Q: The target is a bacterial EVE domain-containing protein: MPTTWLCKTEPDDYSYDDLARDGKTVWDGVNNPAANINIRAMKPGDHALIYHTGNEKRIAGLARVVSAPYEDPKHPGLNGKGEIARPVVDLEPVRPAKKDLTLADIKADPRFEIDGFELVRLARLSVMPVPPEAWKLIKAGAGL

The starting design is a 64-residue minibinder: MKRKMTRQELYDRLAELYKEQGYYSVDEAEINEEVDSILEDDLPEEQTEEYLEALRKYLKYMQQ

A model of the two together, with the target as the first chain:
């Protein structure tokens, strides 16, 4: 069963529309250790929700993981456990969100109080897992 | 007057947090980038402490 991830981006730097136009991108620039743990766990076929930070703070669209994690060419190397120190994956777009589901909407809705869904509590975590129950709510609320 | 955590306090706390959870390979540059990110939020110590505790629990959860 594919895992669903949430990946944060500043839309002025790289938006879902940019991903849709490019058709594929390397999801790089992640240097938070907790987020890198999550990227190392990604597998081809997984879903990736693209979340726009900044003033938007909303689910922008759905993408798919299309590679195994690999070394960022700009930051190669392994960590002390022999894992990729700065992992990246390739993403391809699937479809944009048809409805605005914002962080404020998620905070206001107690159905999102789900163990393992950390969007509200870990503001600095830029890549996180989305448990199946949260994925179901996001899919409906963002019109995916 | 609400106090804010200093850069050195944040660095020490994050370094110990990752070490405690078995992430011995997290280097100084990674921790400093996370420190920079937290300082940019410019939050009172209490809110920063809440974040650090949430991160600790998350990392512990991920080890299971």
């Amino acid at each position: 069963m594919p895992t669903t991830w949430l990946c944060k981006t500043e839309p002025d730097d790289y938006s879902y529309d940019d991903l849709a136009r490019d058709g594929k991108t390397v999801w790089d620039g992640v240097n938070n250790p907790a987020a890198n743990i999550n990227i190392r766990a990604m597998k081809p076929g997984d879903h990736a929700l693209i979340y726009h930070t900044g003033n938007e703070k909303r689910i922008a669209g759905l993408a798919r993981v299309v590679s195994a994690p690999y070394e960022d060419p700009k930051h190669p190397g392994l960590n002390g456990k022999g894992e990729i120190a700065r992992p990246v994956v390739d993403l391809e777009p699937v479809r944009p969100a048809k409805k605005d589901l914002t962080l404020a909407d998620i905070k206001a809705d107690p159905r999102f109080e789900i163990d393992g869904f950390e969007l509200v509590r870990l503001a600095r975590l830029s890549v996180m897992p989305v448990p199946p129950e949260a994925w179901k709510l996001i899919k409906a609320g963002a019109g995916l | 007057m609400k106090r804010k955590m200093t850069r050195q306090e944040l660095y020490d706390r994050l370094a110990e947090l990752y070490k405690e959870q078995g992430y011995y390979s997290v280097d100084e540059a990674e921790i400093n980038e996370e420190v920079d990110s937290i300082l940019e939020d410019d939050l009172p110590e209490e809110q920063t402490e809440e974040y650090l505790e949430a991160l600790r629990k998350y990392l512990k959860y991920m080890q299971q």

A: All structures and binding changes discussed here are computed predictions, not measurements.

Q: Could E to R at position 34, in helix 2, with Y to F at position 58, in helix 3, cost the binder some of its grip on the target?

A: Neither old residue has assignable contacts, because the starting design cannot be placed reliably on the target. Yes, the predicted grip loosens. The mutant's placement is also uncertain, so there are no contacts to explain why.

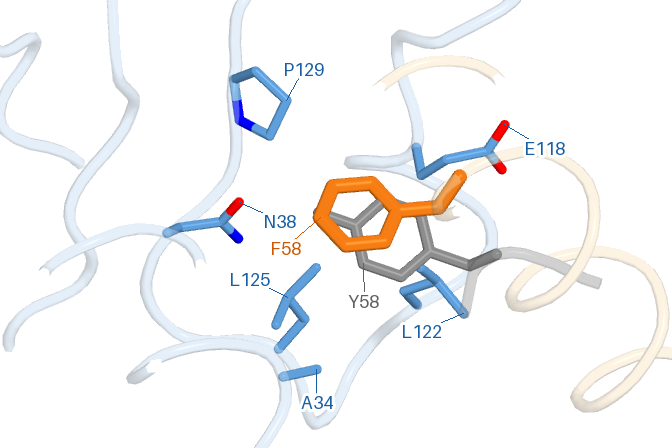
Y to F at position 58 near target N38, L122 and L125, with the old side chain gray, the new one orange and target residues blue. In every panel, a dashed line is a polar contact in that particular model; the description keeps to bonds found in a majority of the models.

Q: Quick sanity check on G to S at position 22, in a loop, with E to R at position 30, in helix 2: gain, loss, or wash?

A: The old contacts are unknown, and the prediction is a loss. No dependable pose emerges, so reduced loop flexibility and the reversed charge are only possible causes.

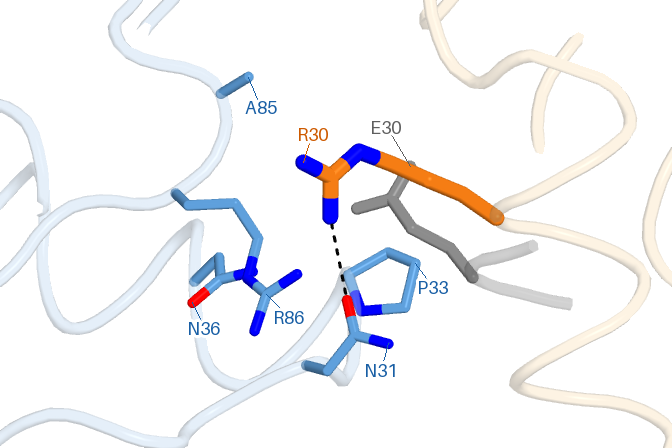
E to R at position 30, with target P33, N36 and R86.

Q: Is E to D at position 33 with S to D at position 37 expected to be affinity-enhancing or affinity-reducing?

A: Both sit in helix 2, without known partners. The pair is expected to be neither. Shortening one acid and adding another leaves the pose unresolved.

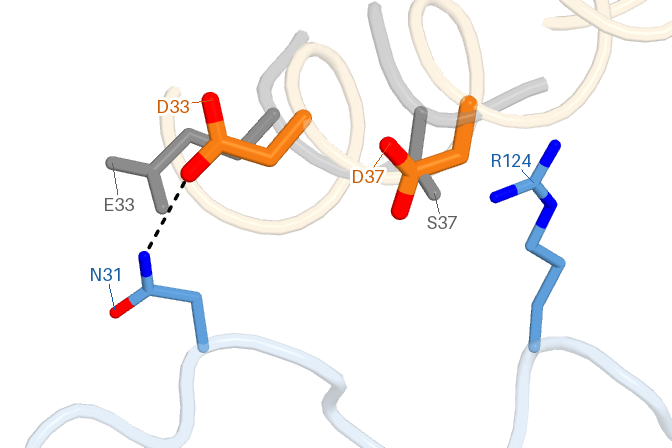
E to D at position 33 and S to D at position 37, with target N31 and R124.

Q: Briefly: S to I at position 25, in a loop, plus E to D at position 33, and binding?

A: What the old residues touch is unclear. There is essentially no predicted effect. Binder I25 now rests against target G80, and binder D33 touches and hydrogen-bonds to target N31, but these contacts apparently add little.

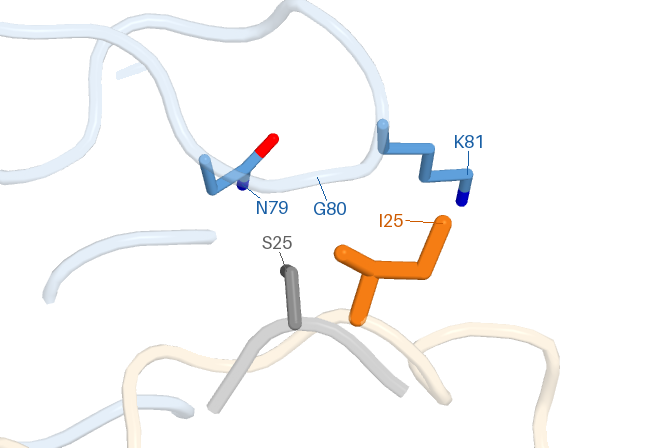
S to I at position 25, with target N79, G80 and K81.

Q: Comment on whether S to D at position 37 with Q to N at position 63, in helix 3, favours or disfavours binding.

A: Neither original has an identifiable partner. In the prediction, the pair does neither, and how the mutant sits on the target remains uncertain.

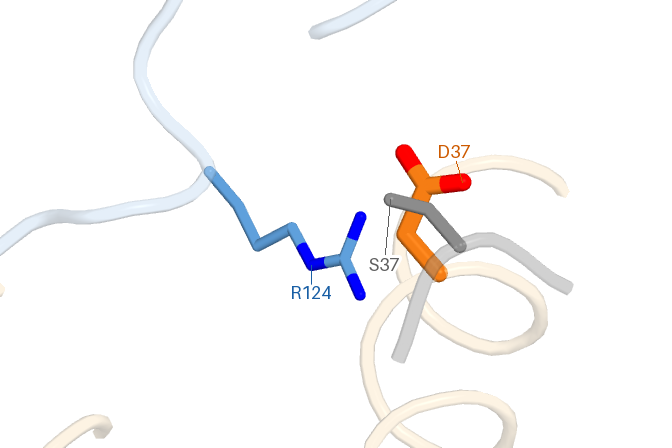
S to D at position 37, with target R124.

Q: Could S to D at position 37 with P to T at position 44, in a loop, cost the binder some grip?

A: The old contacts are again undefined. No, the modelled grip stays about as before. Any loop freedom gained by removing proline does not produce a trustworthy pose.

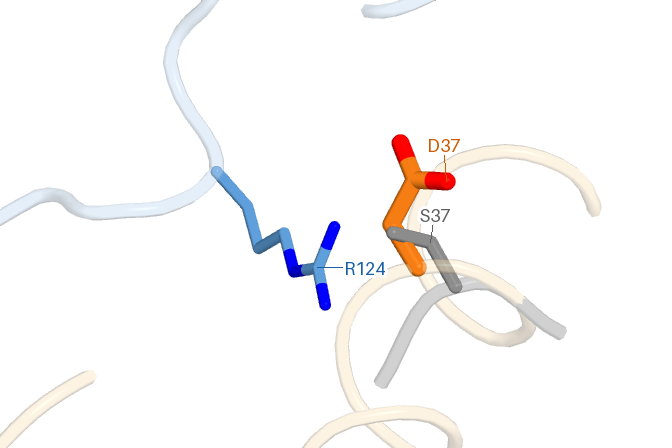
Target R124 alongside S to D at position 37.

Q: Quick check on D to W at position 41, in helix 2, with L to W at position 59, in helix 3: gain, loss, or wash?

A: Neither old side chain can be placed against the target. A predicted loss, so the starting design remains the parent sequence. The bulky rings may fit poorly, or the acid may be missed, but there is no reliable pose to say.

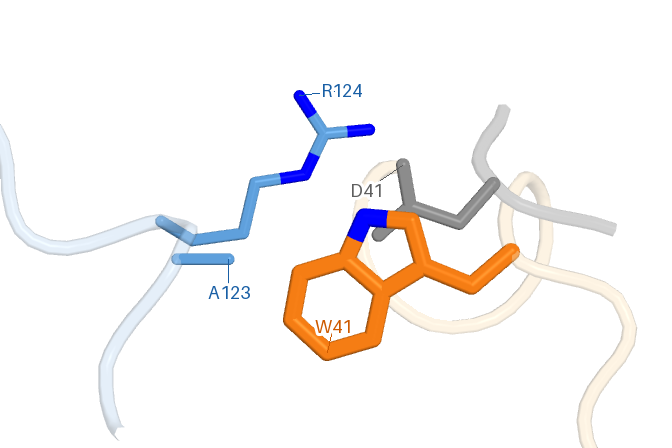
D to W at position 41, with target A123 and R124.

Q: Is E to Q at position 34 with Y to H at position 58 expected to enhance or reduce affinity?

A: The originals have no established contacts. The pair is expected to be strongly enhancing, and this mutant becomes the parent sequence. Binder Q34 lies against target P33, while binder H58 hydrogen-bonds to target N38 and nestles against L122, L125 and P129.

A neutral amide may suit the proline surface better than charged glutamate or arginine. Histidine may offer a polar ring atom where tyrosine and phenylalanine cannot. Neither replacement can take the credit alone.

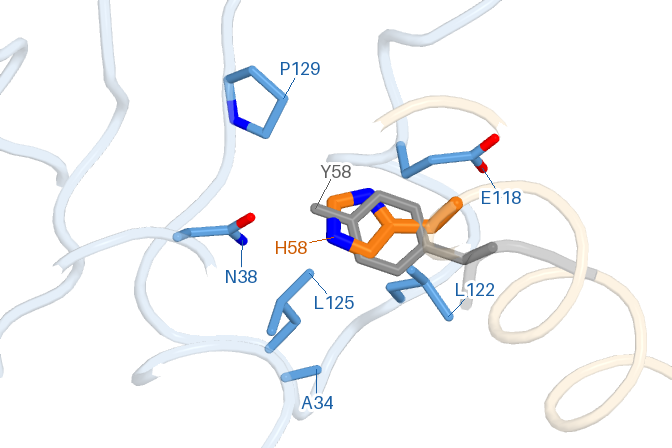
Y to H at position 58, with target N38, L122, L125 and P129.

Q: Briefly: L to M at position 55 plus Y to F at position 61, both in helix 3, and binding?

A: Binder L55 grazes target A34 and L122, and binder Y61 leans on target G116 and P129. The pair greatly impairs predicted binding, and the pose becomes uncertain again. The tyrosine hydroxyl or leucine's branched shape may help hold helix 3 in place.

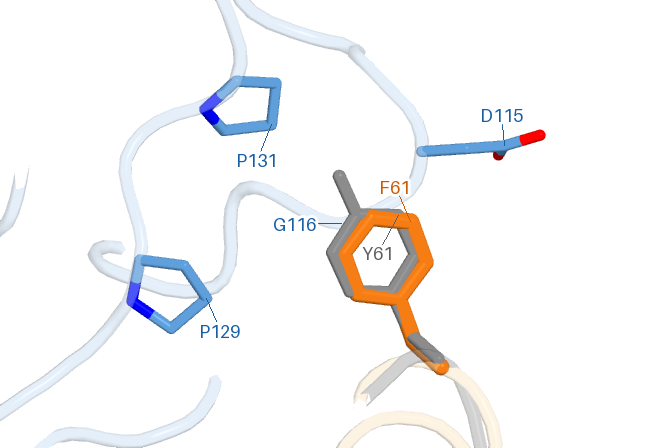
Y to F at position 61, with target D115, G116 and P129.

Q: Comment on whether G to W at position 22 with S to H at position 37 favours or disfavours binding.

A: Binder G22 only brushes target K81, and the backbone of binder S37 hydrogen-bonds to target R124. The pair strongly disfavours modelled binding. Binder W22 makes a backbone hydrogen bond to target K81, and binder H37 keeps its backbone bond while pressing against target R124. However, binder Y51 loses its hydrogen bond to that arginine's backbone, perhaps because the added bulk shifts the fit.

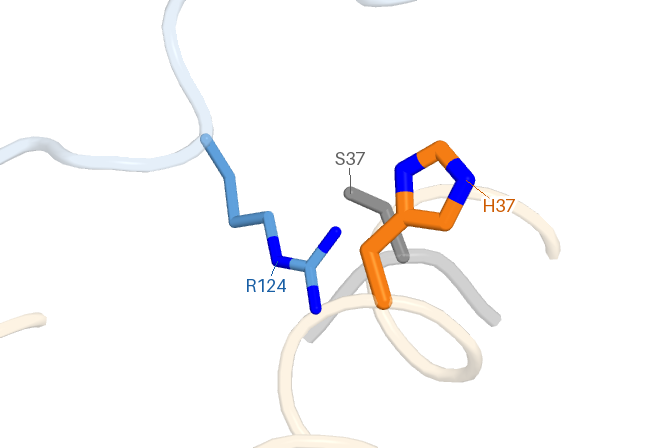
S to H at position 37, with target R124.

Q: Could E to N at position 30 with L to M at position 55 cost the binder some grip?

A: Binder E30 touches target P33, hydrogen-bonds to N36 and forms a salt bridge with R86; binder L55 skims target A34 and L122. Yes, the predicted grip loosens. Binder N30 still touches target P33, but loses N36 and trades the salt bridge for a hydrogen bond. Binder M55 settles against target L122.

Despite extra packing elsewhere, binder Y51 again loses its hydrogen bond, and binder K57 approaches the like-charged target R121. Poorer electrostatics is a plausible cause.

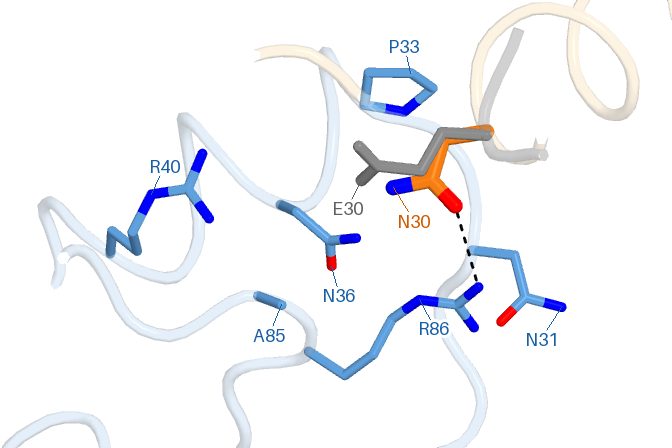
E to N at position 30, with target P33, N36 and R86.

Q: Quick check on D to L at position 27, in a loop, with A to D at position 29, in helix 2: gain, loss, or wash?

A: Neither old residue touches the target consistently. A large predicted gain, making this the parent sequence. Binder L27 packs against target N79, and binder D29 hydrogen-bonds to target N31 and forms a salt bridge with R86. Binder E30 gains a salt bridge with target R40, and binder Q34 reaches target N32. Relocating the acid probably gives each arginine its own partner, though the leucine may also contribute.

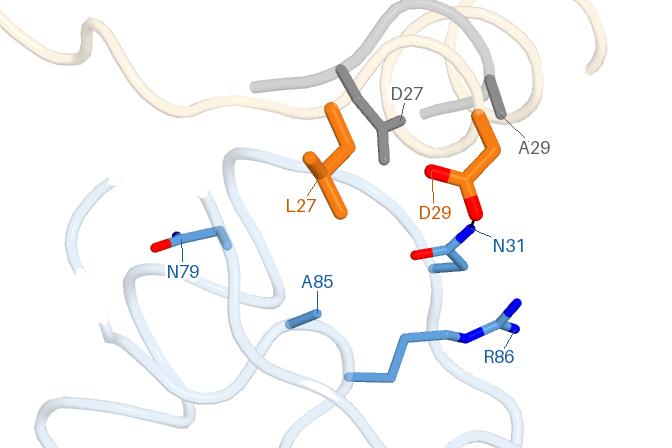
D to L at position 27 and A to D at position 29, with target N31, N79 and R86.

Q: Is D to N at position 36, in helix 2, with M to I at position 62, in helix 3, expected to enhance or reduce affinity?

A: Binder D36 has no lasting target contact, while binder M62 touches target W5 and P129. The pair is expected to be enhancing, and both replacements join the parent sequence. Binder N36 still lacks a steady partner, binder I62 keeps only target P129, and binder Y18 stops packing against target I37. These contacts do not explain the gain.

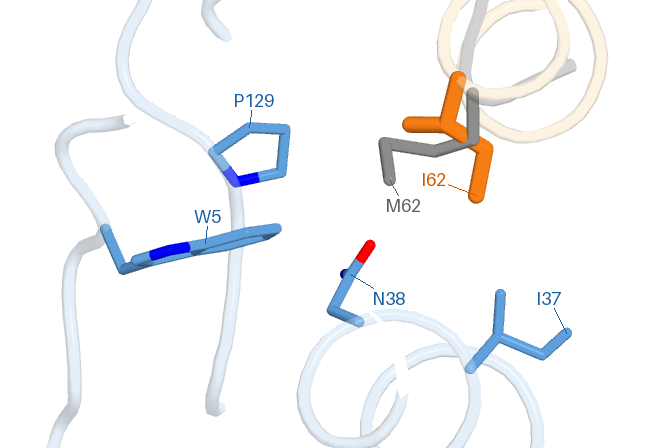
M to I at position 62, with target W5, I37 and P129.

Q: Briefly: E to D at position 33 plus L to N at position 55, and binding?

A: Binder E33 rests on target N31, and binder L55 lightly contacts target A34 and L122. The pair severely impairs computed binding. Binder D33 retains target N31, and binder N55 just reaches target L122. Some packing appears elsewhere, but hydrogen bonds vanish between binder Y18 and target A34, and between binder S37 and target R124.

Since aspartate at position 33 appears in earlier neutral mutants, suspicion falls on a polar residue at position 55, although those mutants have a different parent sequence.

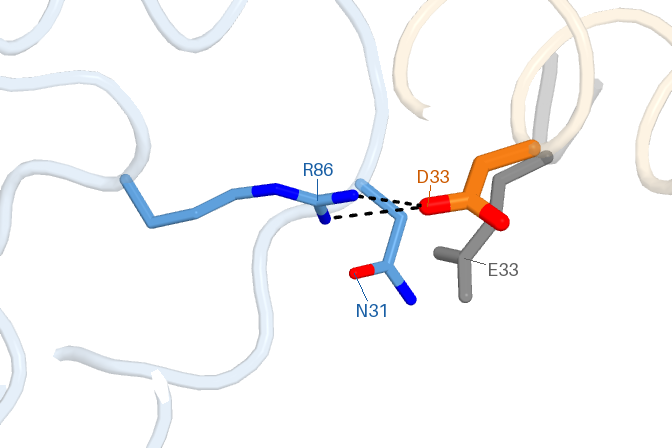
E to D at position 33, with target N31 and R86.

Q: Comment on whether Y to H at position 23, in a loop, with E to L at position 30 favours or disfavours binding.

A: Binder Y23 lies against target I37, and binder E30 engages target P33, N36 and R40. The pair strongly disfavours predicted binding. Binder H23 keeps target I37, and binder L30 touches target N31, P33 and R86, but leucine cannot supply the hydrogen bond or salt bridge. As with asparagine, the missing charge is a likely cause, though neither mutant isolates it.

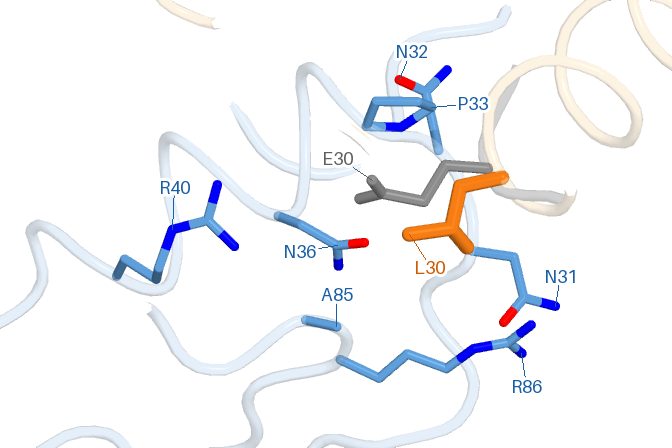
E to L at position 30, with target P33, N36, R40 and R86.

Q: Could Y to F at position 51 with L to V at position 55, both in helix 3, cost the binder some grip?

A: Binder Y51 sits against target L122 and R124 and hydrogen-bonds to the latter's backbone; binder L55 grazes target A34 and L122. Yes, the modelled grip loosens sharply, and no reliable pose remains. Phenylalanine lacks the bonding hydroxyl, and valine is smaller and less helix-friendly than leucine, so either could be responsible.

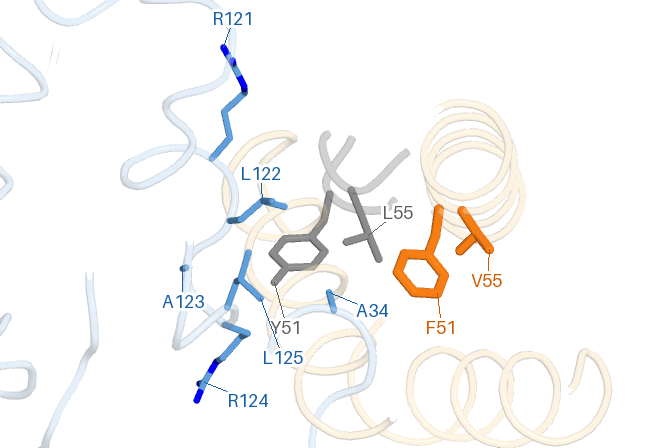
Y to F at position 51 and L to V at position 55, overlaid on the parent sequence's pose, with target A34, L122 and R124.

Q: Quick sanity check on Y to W at position 18, in helix 1, with Y to A at position 61: gain, loss, or wash?

A: Binder Y18 touches target P33 and hydrogen-bonds to the A34 backbone, while binder Y61 covers target D115 and G116. A large predicted loss. Binder W18 spreads over target P33, A34 and I37 without that bond, and binder A61 makes no steady contact. Binder S25, L27 and E30 also lose interactions with target K81, N79 and N36, respectively, suggesting that the altered side-chain sizes disturb the wider fit.

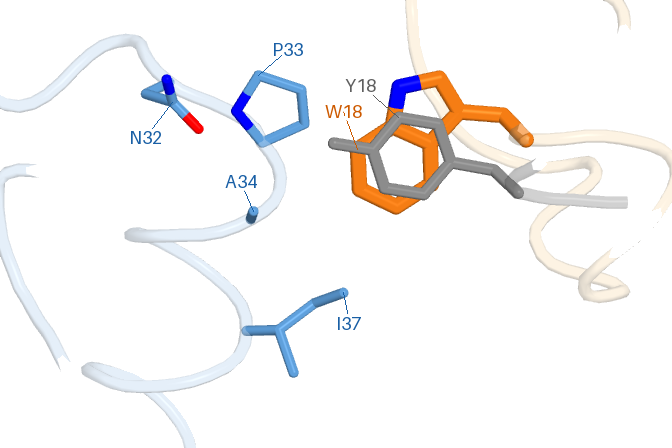
Y to W at position 18, with target P33, A34 and I37.

Q: Which design comes out best overall?

A: It combines E to Q at position 34, Y to H at 58, D to L at 27, A to D at 29, D to N at 36 and M to I at 62. It has a confidently modelled interface and far better predicted binding than the start: MKRKMTRQELYDRLAELYKEQGYYSVLEDEINEQVNSILEDDLPEEQTEEYLEALRKHLKYIQQ

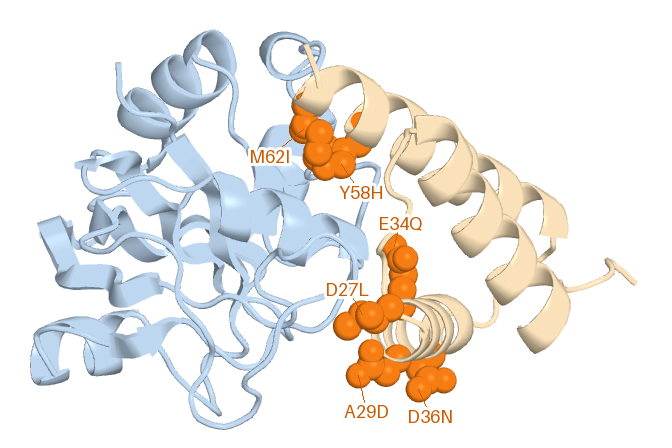
The final complex, with the target pale blue, the binder pale orange and side chains that differ from the start as orange spheres.

Q: What does this target want from a binder?

A: The predictions favour acids facing its arginines: binder D29 for target R86, binder E30 for target R40, and binder E40 and D41 for target R124. Around target P33 and I37, they favour packing by uncharged side chains, supplied by binder Y18, Y23, V26 and Q34. The binder's small, polar S25 and hydrophobic L27 meet the target loop from N79 to K81.

They also favour rings that both pack and hydrogen-bond: binder Y18 and Y51 to the backbones of target A34 and R124, and binder H58 to target N38. The preferred helix 3 also has leucine at 55, tyrosine at 61 against target D115 and G116, and isoleucine at 62 against target P129.

The predictions argue against removing the charge at binder position 30, replacing L55 or the interface tyrosines, and adding bulk at 22 and 37 together. Because every mutant carries two replacements, each preference at a single position remains an inference.